The target was a nucleotidyltransferase family protein from Hydrogenimonas, possibly a single domain of it. Its site combined a helical surface rich in hydrophobic side chains with neighbouring strands and loops bearing charged and polar groups.

Target sequence: MAYLKSIKPDLKKKGIVTIALFGSYAKGDTSVYSDIDIAIKKEREFLKRFSPYDYFSTLNALRNDLVRHFHRPVDIFDLDSASPIKNIIEKEMIDA

The starting design was a 79-residue minibinder that met this site with its second and third helices.

Starting sequence: PSKREKFLRELRELQEEFRDIPEDDEPEEWFADANRVYSKLQKLQERNEDDPELLREAKRFEDKMFKKFERVHERLLQQ

This is the structural model for those sequences.
Amino acid sequence: MAYLKSIKPDLKKKGIVTIALFGSYAKGDTSVYSDIDIAIKKEREFLKRFSPYDYFSTLNALRNDLVRHFHRPVDIFDLDSASPIKNIIEKEMIDA
Amino acid sequence: PSKREKFLRELRELQEEFRDIPEDDEPEEWFADANRVYSKLQKLQERNEDDPELLREAKRFEDKMFKKFERVHERLLQQ
């Protein structure tokens, strides 16, 4: 959690306004094989300021940074998704 | 099934998933759903990093995805 809080200012400069932990690690049910599950949300009208390249580049860089820091596989979920899974994630997530 | 057969099946499933993302969604929602497919493609590429022929197949789909990303983005910018 402390690391996620530390990188929020840089993420906000890149248009990412929410970063949260969810899944096994948010519930305290960790295993050696569990991925770290990260939820993000874009700023309003993100795609008017940032290109698709910027979007995927930023998410890739974030994923790689977190893998390097935590030494675990990391999955990133964008909360702007139309998927009903986002409602489940929003209920369990721990906002940084 | 062989490694190649499993790869091609998985790639086809990603192609179908990408095609099925509703285009009438808000662009921000569309790209979030597209990211789920792109993330799965990246994992497929990582599992097969030692096979250049399979990686070329995945790259062809990746290139098509990025062409679509640009078209959807251009549509948003014209609003």

All structures and outcomes described here were predicted by computation, and none was measured. Each candidate was made from the current lead, the best design up to that point, and compared with it.

The first candidate made the binder mutation K43R, replacing a lysine that formed a salt bridge with the target's D75. With it in place, the binder was predicted to bind about as well, and the lead was unchanged. The arginine lost the bridge and lay against the target's similarly charged R63, suggesting that the bridge was dispensable.

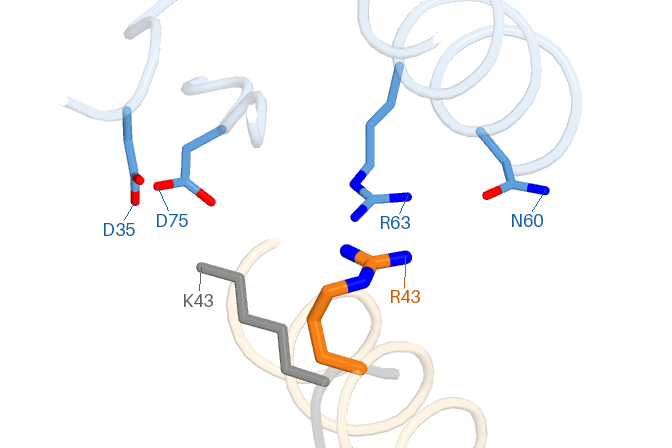
K43R beside target residues R63 and D75, with the old side chain gray, the new one orange and the target's residues blue. Dashes in these pictures mark polar contacts in a single prediction; the discussion ignores those that don't recur across predictions.

On the third helix, L76Y replaced a leucine resting against the target's L47 and K48. It produced a predicted gain in binding, and this candidate became the current lead. Tyrosine kept the same partners. Its broad ring probably covered the leucine and the hydrocarbon stem of the lysine more fully.

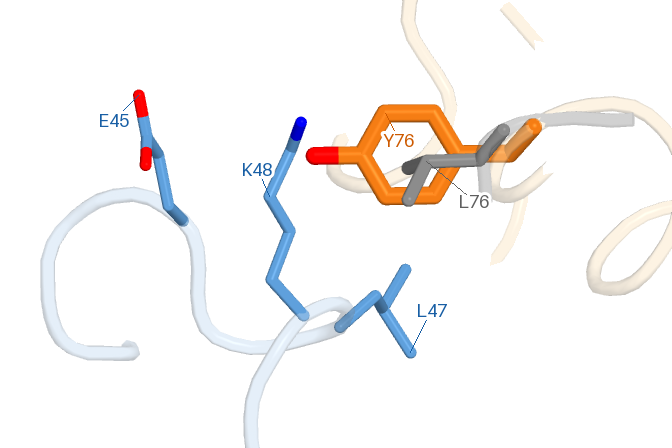
L76Y beside target residues L47 and K48.

E28Y and E46R came together on the second helix. The binder's E28 had touched the target's K42 and L47, with a backbone hydrogen bond to K42, while E46 bridged to the target's R63. Carrying both, the binder was expected to attach about as firmly, so neither was kept. The tyrosine added contacts with the target's R44, F46 and D80, but the arginine faced a like charge. A gain and a loss may have cancelled, or both may have mattered little.

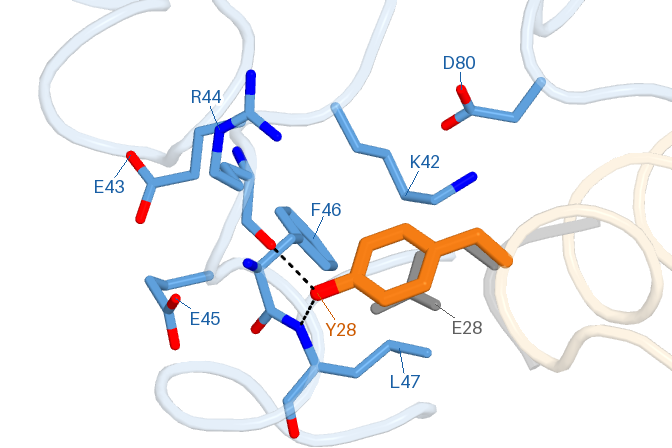
E28Y beside target residues K42, R44, F46, L47 and D80.

The next candidate combined N35E, K43I and Y76D. The old residues had met the target at Y55 and F56, at D75, and at L47 and K48, respectively. With these in place, predicted binding was far worse, and they were discarded. Isoleucine found no steady partner, and aspartate bridged to the target's K48 but left L47. Glutamate placed a charge against the target's Y55, F56 and L59, where shedding its water was probably costly, though the three effects could not be separated.

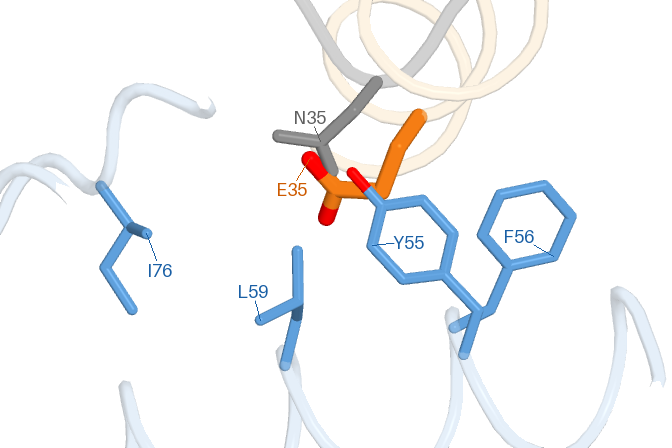
N35E beside target residues Y55, F56 and L59.

E28N, K43H and F69R altered the binder's contacts with the target's K42 and L47, with D75, and with P52 and F56, respectively. Introduced into the current lead, they produced a large predicted loss and were dropped. Asparagine left the target's L47, histidine hydrogen-bonded to D75, and arginine reached F56 but not P52. The binder's F66, Q42 and E46 also lost contacts. Putting a charge into a hydrophobic cluster was a likely contributor.

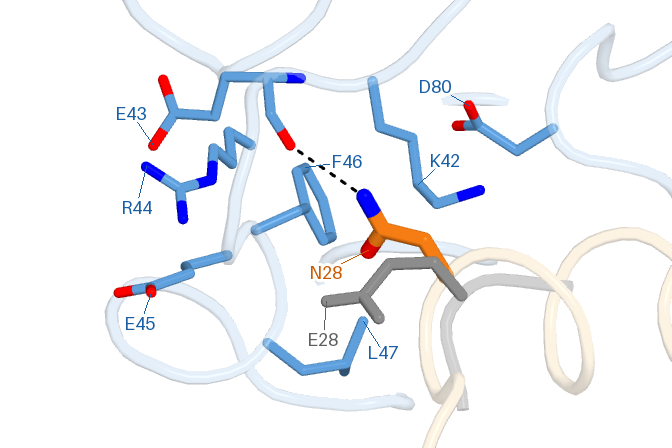
E28N beside target residues K42, E43, L47 and D80.

E29R, R36Y and Y38F changed second-helix residues that had touched the target's A82, F77 and F56, in that order. Carrying them, the binder was expected to attach less firmly, and the lead stood. The new arginine added the target's S81 and phenylalanine kept F56, but the new tyrosine had no steady contact. These modest changes did not clearly explain the decline.

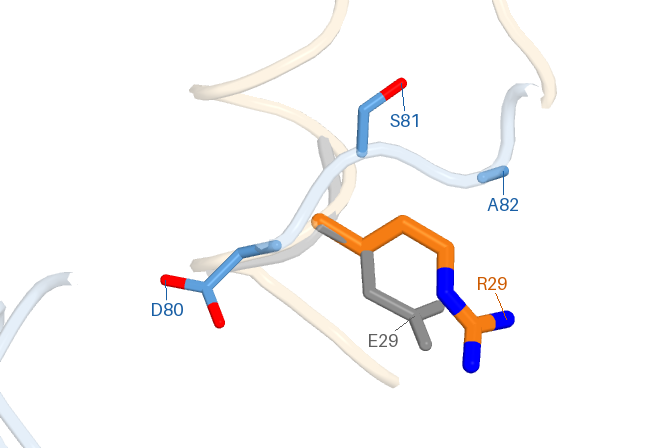
E29R beside target residues S81 and A82.

E29V and R36T revisited the binder positions facing the target's A82 and F77. With the pair in place, the binder was predicted to bind better, and it became the current lead. Valine stayed against A82, threonine only grazed F77, and the binder's N35 gained a hydrogen bond to the backbone of the target's I76. Shorter, uncharged side chains may have let the helix settle, though neither mutation was tested alone.

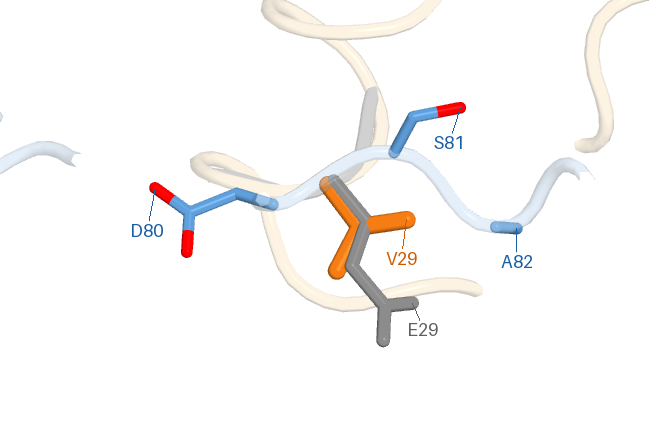
E29V beside target residues D80, S81 and A82.

D33N replaced an aspartate that lay against the target's S81 and hydrogen-bonded to both that serine and the backbone of A82. It produced a predicted loss in binding and was set aside. Asparagine retained only the bond to S81. A carboxylate accepts hydrogen bonds through both oxygens, which probably suited this loop better than an amide did.

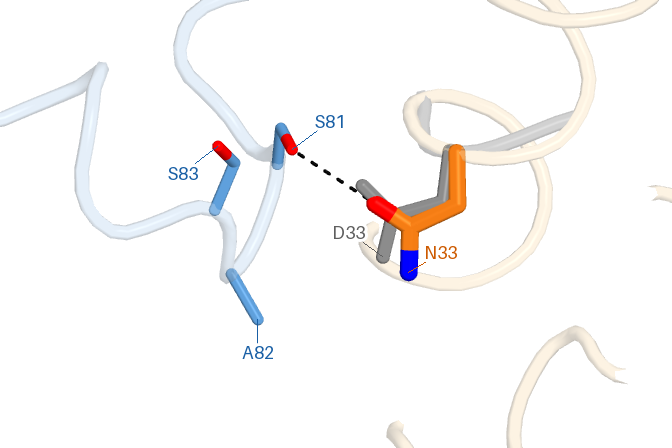
D33N beside target residues S81, A82 and S83.

D25S and Y76Q changed a binder loop residue that brushed the target's A82 and the tyrosine covering its L47 and K48. Carrying both, the binder was expected to hold less firmly, so neither was adopted. Serine had no steady contact, and glutamine scarcely reached L47. Losing the ring's coverage seemed the likelier cause.

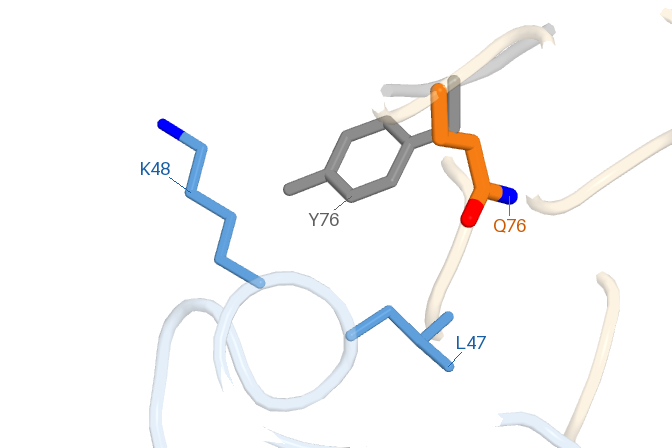
Y76Q beside target residues L47 and K48.

E28K replaced the glutamate next to the target's K42 and L47, while Y76L restored leucine in place of the tyrosine on L47 and K48. With these in place, predicted binding was worse, and the lead was retained. Lysine formed a salt bridge with the target's D80 but left L47, and leucine touched only L47. The result fitted the earlier preference for tyrosine, which the new bridge apparently could not offset.

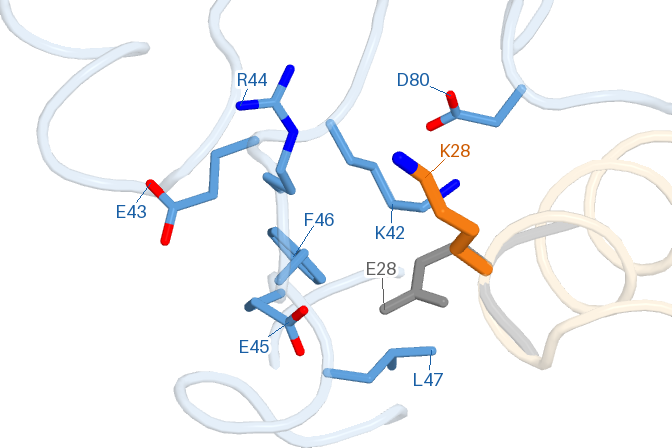
E28K beside target residues K42, L47 and D80.

A32S added a hydroxyl to a second-helix alanine nestled against the target's D78, D80 and S81. Introduced into the current lead, it produced a large predicted loss and was rejected. Serine gained hydrogen bonds to the target's K42 and D78, while the binder's D33 lost its close packing with S81. The space was probably too tight for an extra polar atom; new hydrogen bonds need not repay crowding and displaced water.

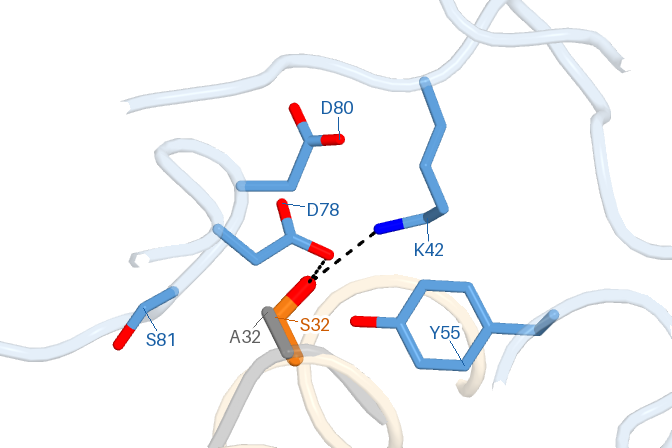
A32S beside target residues K42, D78, D80 and S81.

F31I, F66I and F69I replaced three binder phenylalanines. All had touched the target's F56, with F31 and F69 also meeting P52, and F31 meeting L47. Carrying the isoleucines, the binder was expected to attach far less firmly, and they were not kept. Those at 31 and 69 retained their partners, but the one at 66 lost contact, and the binder's N35 and Q42 lost hydrogen bonds. Branched side chains probably could not reproduce the fit of flat rings.

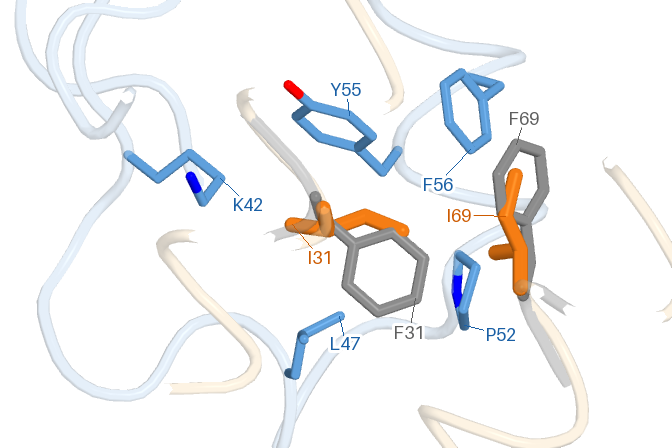
F31I and F69I beside target residues L47, P52, Y55 and F56.

E28M and Y38V changed the glutamate beside the target's K42 and L47 and a tyrosine leaning on its F56. With both in place, the binder was predicted to bind worse, leaving the lead as it was. Methionine added the target's F46, and valine still touched F56. The contacts offered no clear explanation, although valine presents less surface and favors helices less.

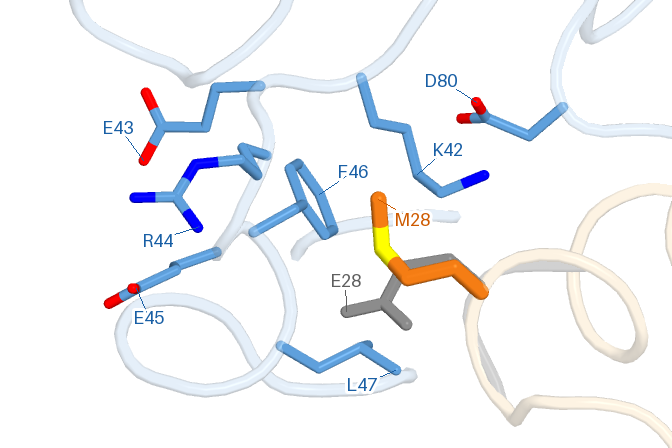
E28M beside target residues K42, F46 and L47.

F66L, on its own, replaced a third-helix ring that rested on the target's F56. It produced a large predicted loss in binding and was discarded. Leucine made no steady target contact, just like isoleucine before it. This position apparently needed the reach of the aromatic ring, since being hydrophobic was not enough.

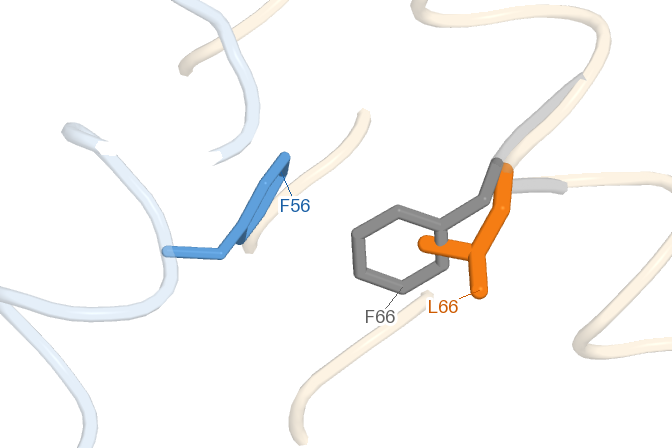
F66L beside target residue F56.

P27A, E28D and T36I were introduced together on the second helix. The proline had brushed the target's L47, the glutamate had met K42 and L47, and the threonine had grazed F77. Carrying all three, the binder was expected to attach more firmly, and it became the current lead. Alanine still brushed L47, and isoleucine lightly touched the target's F77, S81 and S83. Aspartate kept the backbone bond to K42 but sat near the target's similarly charged D80. The contacts did not explain the gain or single out a mutation.

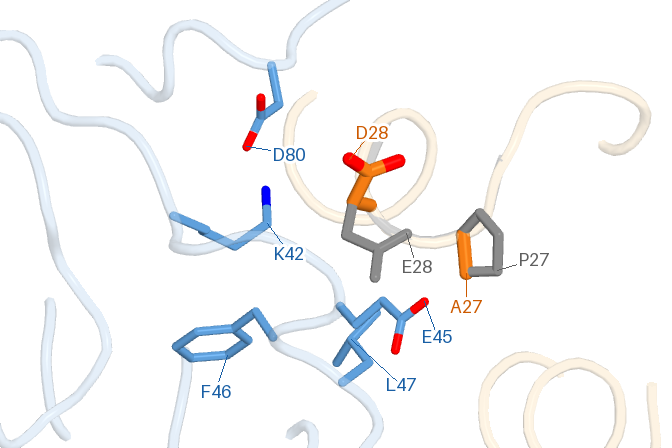
E28D and P27A beside target residues K42, L47 and D80.

D28E, Q42E and Y76N replaced the binder residues that bonded to the target's K42, hydrogen-bonded to its N60, and covered its L47 and K48, respectively. With these in place, predicted binding was worse, and the lead stood. The binder's E28 regained L47, but its E42 lost the bond to N60 and its N76 hardly reached L47. Giving up the tyrosine again probably contributed.

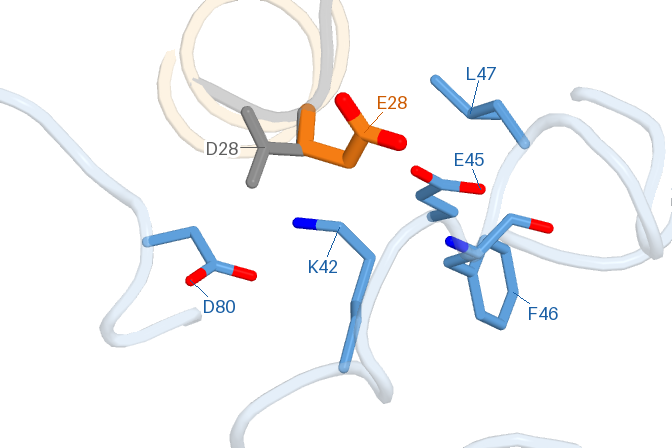
D28E beside target residues K42, F46 and L47.

The best design overall carried P27A, E28D, E29V, R36I and L76Y relative to the start. It was predicted to bind far better than the starting design, with a confidently modelled interface.

Final sequence: PSKREKFLRELRELQEEFRDIPEDDEADVWFADANIVYSKLQKLQERNEDDPELLREAKRFEDKMFKKFERVHERYLQQ

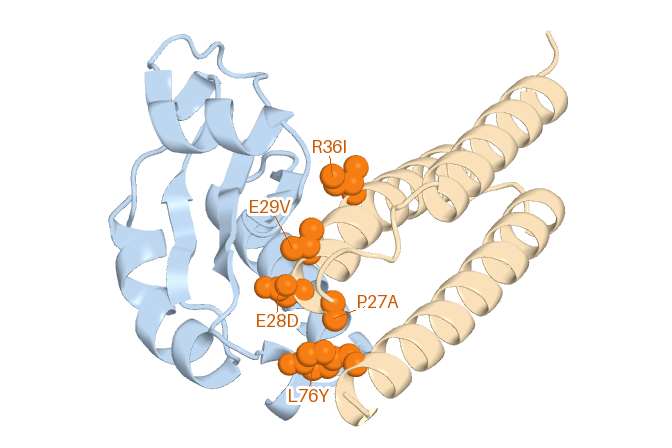
The final complex, with the target pale blue, the binder pale orange and side chains that differ from the start shown as orange spheres.

The predictions favored an aromatic cluster around the target's P52 and F56, supplied by the binder's F31, Y38, F66 and F69. The evidence was clearest for F66, as the others were changed only in combination. They also favored tyrosine at binder position 76 over the target's L47 and K48, with the binder's H73 nearby bonding to the backbone of L47.

Against the target's stretch from D78 to A82, the predictions preferred a small alanine at binder position 32 and an aspartate at 33. With less certainty, they favored compact, uncharged residues at 29 and 36, and retaining the neutral N35 and Q42 for hydrogen bonds to the target's I76 and N60. Binder position 28 kept its backbone bond to the target's K42 whatever the side chain, and the salt bridges from the binder's K43 and E46 seemed less important. The changes to avoid, by these predictions, were shrinking the aromatic residues, placing charges against the hydrophobic patch, and crowding position 32 for the sake of extra hydrogen bonds.